User: How does this nanobody sit on its target, a SPOR domain-containing protein from Cyanophyceae?
Target: MFNPPNPLPQPHQATQSPPILNRKAVRYCHIVLPDLPKPVSAILYGGKLYSYVRLYPTLASAQRATERLMVRGNTVVLTEVRKGLIVWVFESDAQPVSPANPRRPTIR
Starting nanobody: EVQLVESGGGLVQAGESLRLSCAASGSTSGILGMGWYRQPPGKQREGVAAITSEDKKHYAESVKGRFAISKANAKNTVYLQMNSLRPEDTAVYYCKVTQDNIKYWGQGTQVTVSS

Backbone model:
């Protein structure tokens, strides 16, 4: 019989899963962060800016990444895309570079 | 994986100074940015100061002229010199390091400024 090692249990606090958003619920943009030299990809959701972390091919892999980010003090949201889930983290001091998203009107 | 250790917090009187340190260890290649954030009692976490890999520095307006961010690249350590402290600077101060697209946060160090 398998007997896994058990560290002392920690109080179960926020087990809230981050929201998984439809791509239409967010606006894509680029942001400037004061600690980074170049703009990064971001989304605007609920009046807040979130920076791109990574695309994960499965829900399970995205959830593990999210748990690690949240333990480290990040607020996380996810977007569902064809190839999986994108993880985004809240940036309280971000400034948008291009709020109009000029590349979106030229689809086609 | 990056681990962050903050130090230098404490209780001081208004007008005094403190210096915070944050040492990054583990797999530290590719760190692009470092910064300090704070969470005052009952308020949301807010940015204080940041430094880029190109040594460009940014400050919150409320701390300009009083706080100075610096780093020692050989030690993967970022510092925050806090001068002319005020009671409204009372907060838990957090170090943030950005490596690739991953944000790492320290555990926080308490700064309390009494009048």
């Amino acid at each position: 019989m398998f007997n896994p090692p058990n560290p002392l249990p920690q109080p179960h606090q926020a087990t809230q899963s981050p929201p998984i958003l439809n791509r239409k619920a967010v606006r894509y943009c680029h942001i400037v962060l004061p600690d980074l030299p170049k703009p990064v990809s971001a989304i605007l959701y609920g009046g807040k800016l979130y920076s791109y972390v990574r695309l994960y091919p499965t829900l399970a892999s995205a959830q593990r990444a999210t748990e690690r980010l949240m333990v480290r003090g990040n607020t996380v949201v996810l977007t569902e895309v064809r190839k999986g889930l994108i993880v985004w983290v809240f940036e309280s001091d971000a400034q948008p570079v291009s709020p109009a998203n000029p590349r979106r009107p030229t689809i086609r | 994986e990056v681990q962050l250790v903050e130090s230098g917090g404490g209780l001081v009187q208004a007008g005094e100074s403190l210096r915070l340190s944050c040492a990054a260890s583990g797999s530290t290649s590719g760190i692009l940015g470092m910064g300090w954030y704070r969470q005052p009692p009952g308020k949301q976490r807010e940015g204080v100061a940041a430094i880029t890999s190109e040594d460009k520095k940014h400050y919150a307006e409320s701390v300009k002229g009083r706080f100075a961010i610096s780093k020692a690249n050989a030690k993967n350590t970022v510092y925050l010199q806090m001068n002319s402290l005020r009671p409204e600077d009372t907060a838990v101060y957090y170090c943030k390091v950005t490596q690739d697209n991953i944000k790492y946060w320290g555990q926080g160090t308490q700064v309390t400024v009494s009048s």

Model: All structures and binding changes here come from computation, not measurement. Numbering is sequential along each chain, not an antibody scheme. CDR2 lies on the target's P34–P37 loop, while CDR3 reaches that loop and target V53, L69, R72, N74, V89 and E91. Framework E1, Y37 and W105 also make contact. Each design is compared with the reference, the best so far, and all mutations are in the binder.

User: What do L32I, T52H and E54V do?

Model: L32 grazes target D35, L36 and P37, T52 packs against all three, and E54 rests on P37. Computed binding goes down sharply. No reliable pose emerges; histidine may crowd the loop, but the three effects are inseparable.

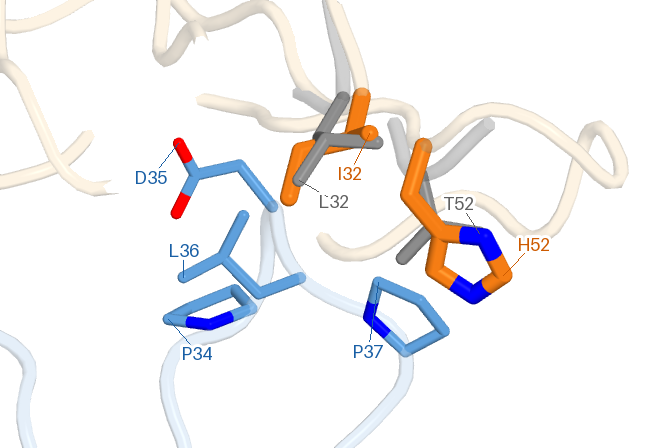
T52H and L32I beside target P34–P37, with old side chains gray, new ones orange and target residues blue. Dashes in these pictures mark polar contacts in a single prediction; a bond that most other predictions lack is treated as absent in the text.

User: And L32I with G33A and S53A?

Model: All three original residues lightly brush the target's D35–P37 stretch. This is expected to be a much weaker binder. Its placement is uncertain, and losing such faint contacts hardly explains the drop.

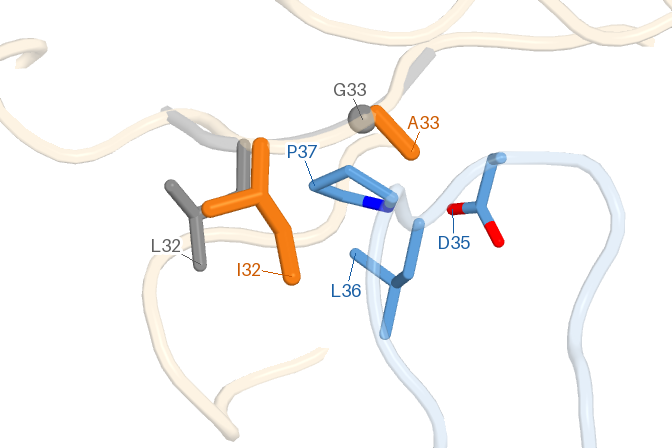
L32I and G33A overlaid on the reference pose, near target D35–P37.

User: What about Y104D?

Model: CDR3's Y104 packs against target R72. The mutation is expected to hurt badly. D104 finds no lasting contact, the binder shifts, and E1 and Y37 lose target R72 and D93, despite new bonds elsewhere. Aspartate probably cannot replace the ring's broad surface.

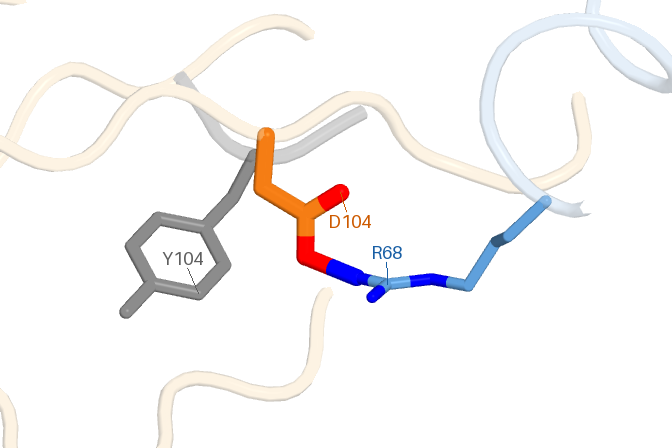
Y104D near target R68, with the old binder overlaid on the new pose.

User: Suppose we combine T98S, K103E and Y104L?

Model: Besides Y104's contact, T98 hydrogen-bonds to target D35 and packs on L36, while K103 touches target V89 and forms a salt bridge with E91. Computed binding falls steeply. No dependable pose remains; placing glutamate beside E91 is one plausible cause.

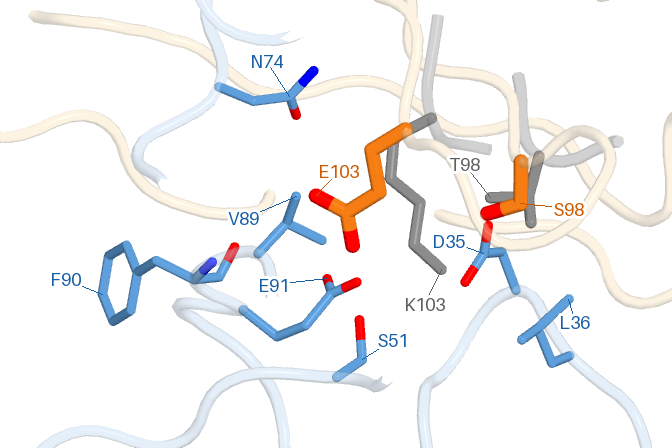
K103E and T98S overlaid on the reference pose, near target D35, L36, V89 and E91.

User: How about S53N, E54L and H58N in CDR2?

Model: S53 grazes target P37, E54 packs against it, and H58 rests on target P34. Computed binding stays about level, so the reference stands. The proline contacts persist, and N58's new hydrogen bond to the P34 backbone may be offset by E1 losing target R72.

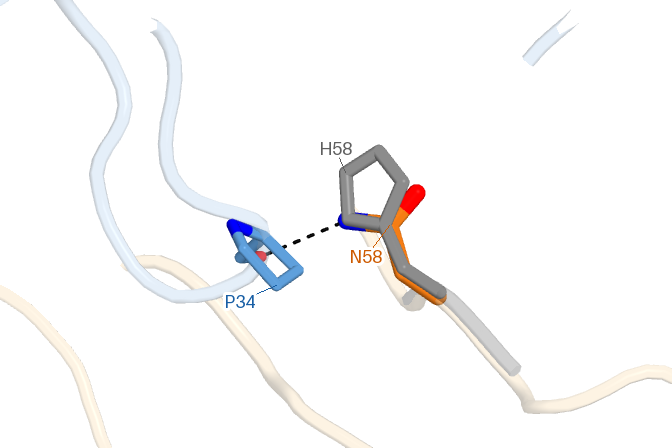
H58N beside target P34.

User: And S53N alone?

Model: S53 has only that light contact with target P37. The mutation is expected to help, and this becomes the reference. N53 still just brushes P37, so contacts don't explain the gain. E54L and H58N together apparently cancel it.

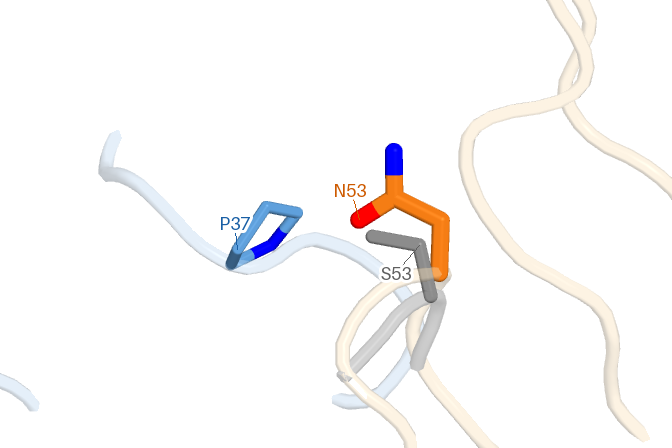
S53N beside target P37.

User: What does T52D do on top of that?

Model: T52 lies against target D35, L36 and P37. A far weaker binder is expected. D52 keeps all three contacts; repulsion from D35 is a possible cost.

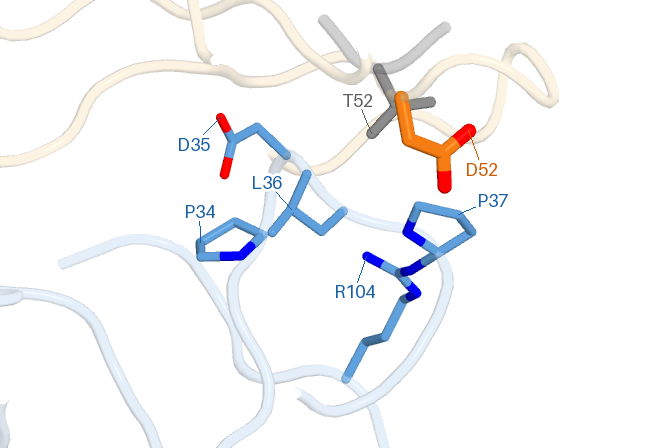
T52D with target P34–P37 and R104.

User: What about Y104I?

Model: This replaces the ring lying on target R72. Computed binding goes down. I104 scarcely reaches R72, the pose moves, and E1's salt bridge disappears, suggesting that a branched hydrophobic side chain covers arginine less well.

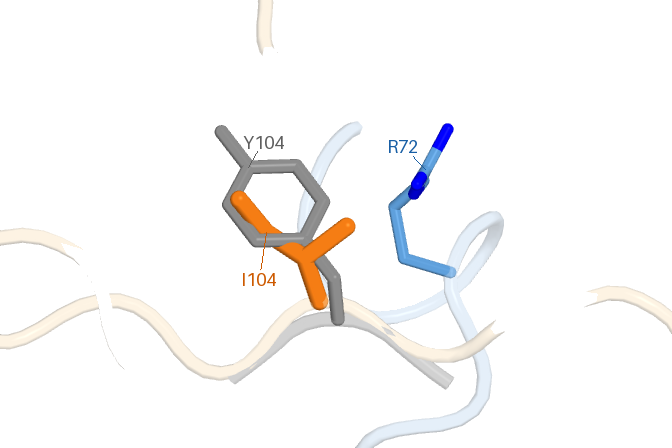
Y104I beside target R72.

User: And Y104D, now with N53 present?

Model: Y104 again starts against target R72. The mutation is expected to hurt greatly. D104 forms a salt bridge with target R68, but the binder shifts, losing E1's bridge and N101's hydrogen bond to target V53. The new charge pair seems a poor trade.

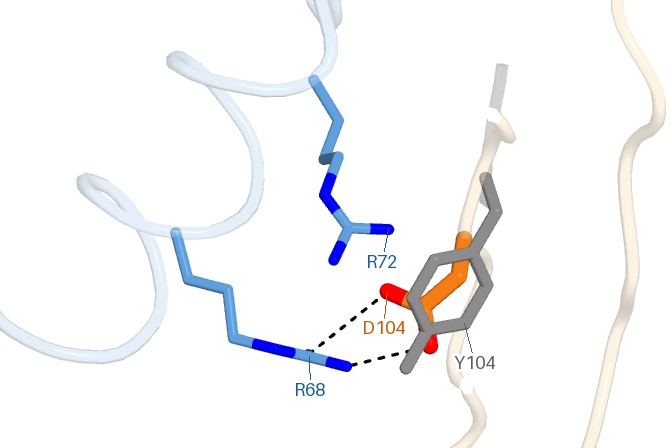
Y104D with target R68 and R72.

User: What happens with M34I, I102V and K103R?

Model: M34 grazes target D35, and I102 here packs on target R72. K103 contacts target N74, V89 and E91. Computed binding drops a long way. I34 still grazes D35, V102 loses steady contact, and R103 keeps E91 but trades N74 and V89 for target S51. Lost packing may outweigh the preserved charge.

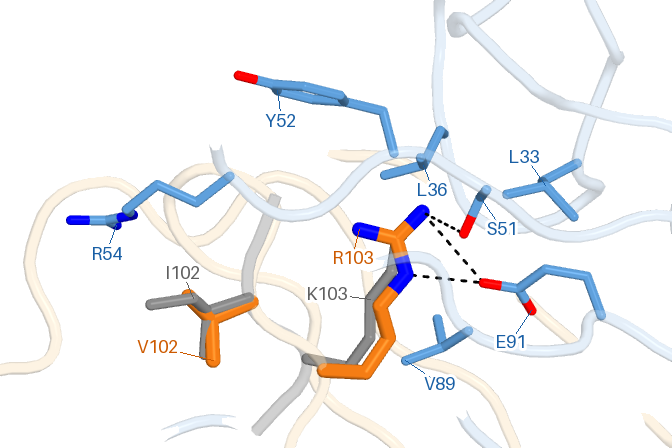
K103R and I102V near target S51, R54, V89 and E91.

User: And I51A, H58Y and K96R?

Model: I51 brushes target D35, H58 packs on target P34 and now bonds to its backbone, and K96 pairs with target E91. This is expected to be a much weaker binder. R96 bridges both D35 and E91, but Y58 loses the hydrogen bond, and Y37 and E54 lose target D93 and P37. Those losses may dominate.

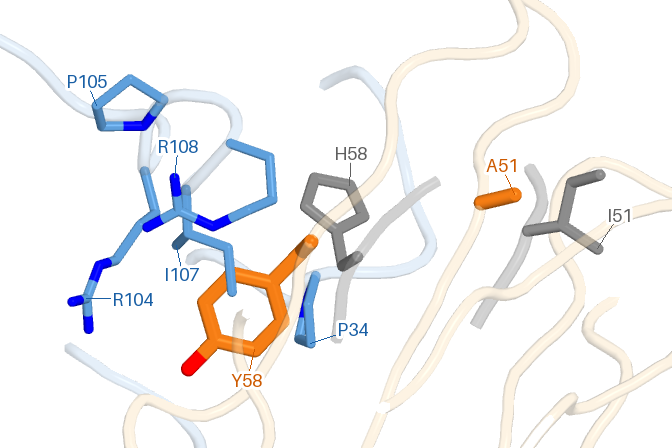
H58Y and I51A near target P34 and R104.

User: What about K96N with Y104D?

Model: K96 pairs with target E91, and Y104 covers target R72. The combination is expected to hurt severely. No trustworthy pose results. Y104D is already costly alone, leaving K96N's share unknown.

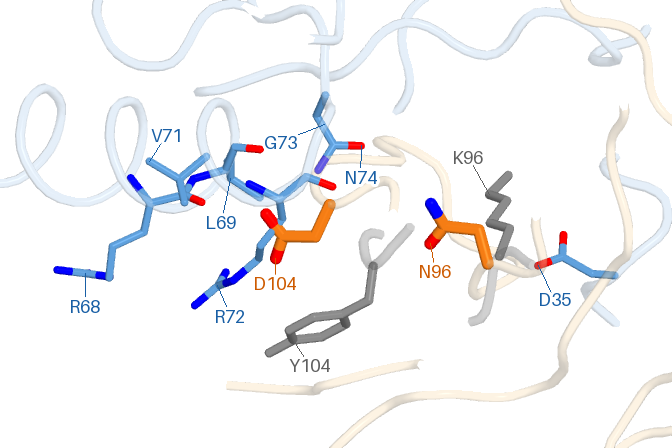
K96N and Y104D overlaid on the reference pose, near target D35 and R72.

User: And T98L?

Model: T98 hydrogen-bonds to target D35 and nestles against L36. Computed binding goes down sharply. The binder has no clear placement, probably because leucine lacks the hydroxyl and needs more room.

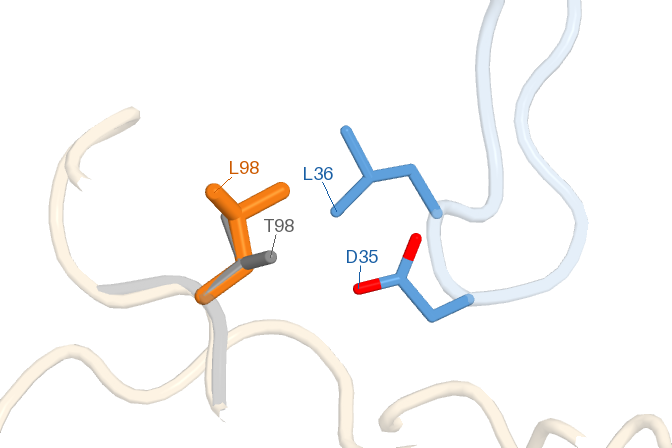
T98L overlaid on the reference pose, beside target D35 and L36.

User: What if T52D comes with N101T?

Model: T52 rests on target D35–P37, while CDR3's N101 packs on target V53 and bonds to its backbone. A stronger binder is expected, and both mutations enter the reference. T101 keeps those contacts and adds target Y52, while D52 no longer packs on D35. Since T52D alone hurts, N101T appears to make the difference, perhaps through its methyl group's packing.

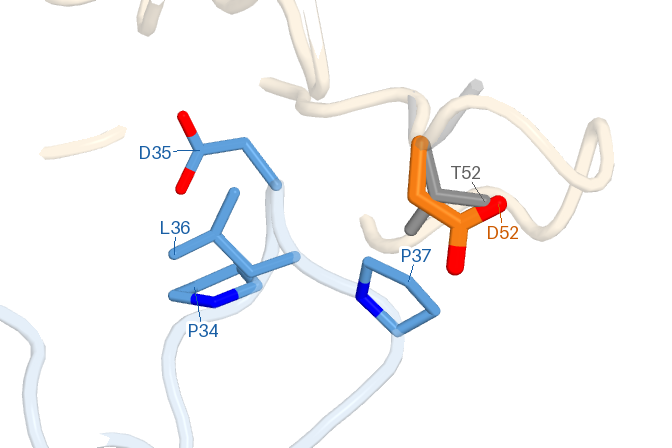
T52D beside target P34–P37.

User: How do M34R, E54T and D55N fare?

Model: M34 grazes target D35, E54 packs on target P37, and D55 has no stable contact. Computed binding goes up, and all three are carried forward. The new side chains touch little, but the pose shifts: Y37 moves from target D93 to F2, and R45 bonds to target R72 and N74. Reduced negative charge near D35 may help, though no single mutation can be credited.

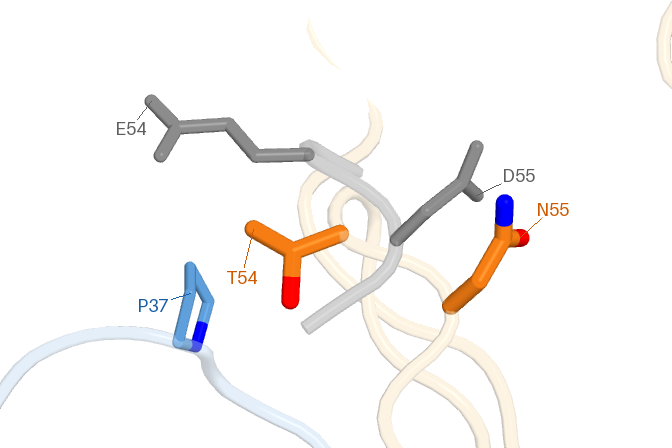
E54T and D55N near target P37.

User: What about A50F with K103I?

Model: CDR2's A50 sits against target F2, P34 and D35, and K103 contacts target V89 and E91. The pair is expected to hurt badly. No convincing pose appears; phenylalanine may overfill the space, and isoleucine cannot form a salt bridge.

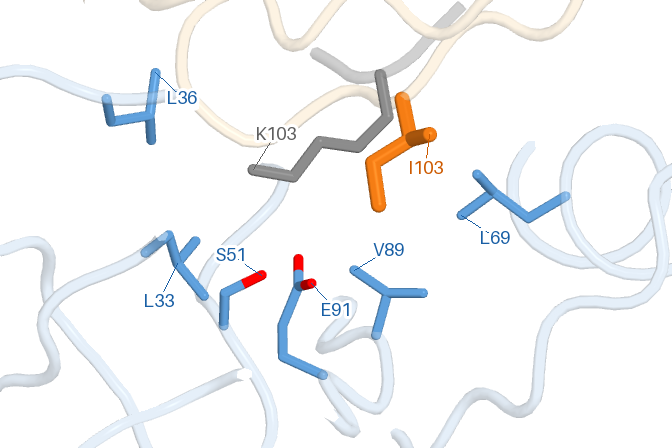
K103I overlaid on the reference pose, near target V89 and E91.

User: And T101W?

Model: T101 packs on target Y52 and V53 and bonds to V53's backbone. This is expected to be a far weaker binder. Its pose is unresolved, plausibly because tryptophan is too bulky against that strand.

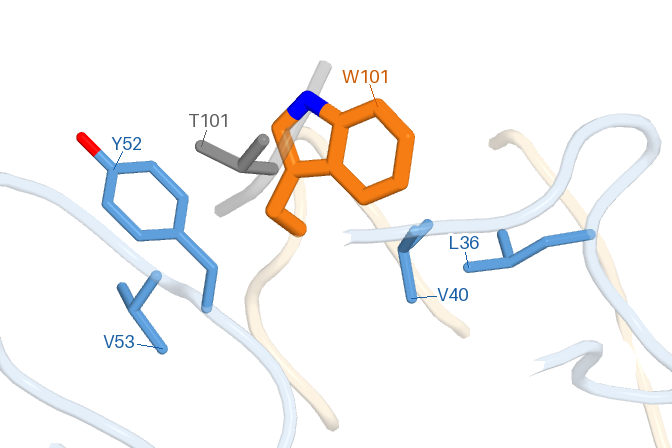
T101W with target L36, V40, Y52 and V53.

User: Which design is best overall, and what does this target want?

Model: The best carries M34R, T52D, S53N, E54T, D55N and N101T. It has a confidently modelled interface and is expected to be a much stronger binder than the start.
Final nanobody: EVQLVESGGGLVQAGESLRLSCAASGSTSGILGRGWYRQPPGKQREGVAAIDNTNKKHYAESVKGRFAISKANAKNTVYLQMNSLRPEDTAVYYCKVTQDTIKYWGQGTQVTVSS

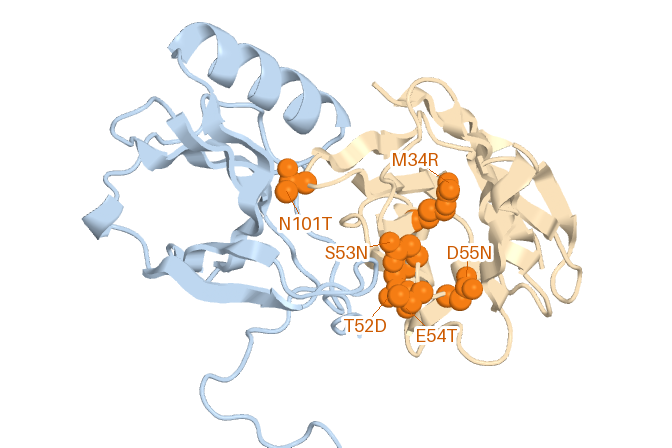
The final complex, with target pale blue, binder pale orange and mutated side chains as orange spheres.

The predictions favor compact polar side chains in CDR3: T98 at target D35 and L36, and T101 at target Y52 and V53. They favor retaining K96 and K103 by target E91, with I102 packing alongside, though these were only changed in combinations. A50, D52 and H58 cover the target's P34–P37 loop, while framework Y37 meets target F2, and R45 and W105 hold target R72.

They also favor N53 and less negative charge at binder positions 54 and 55, the latter only in combination with R34. Y104 outperforms aspartate and isoleucine in earlier poses, although it is not among the final contacts. The changes to avoid are bulky residues at binder positions 98 and 101, D52 without T101, and new salt bridges that come at the cost of existing packing.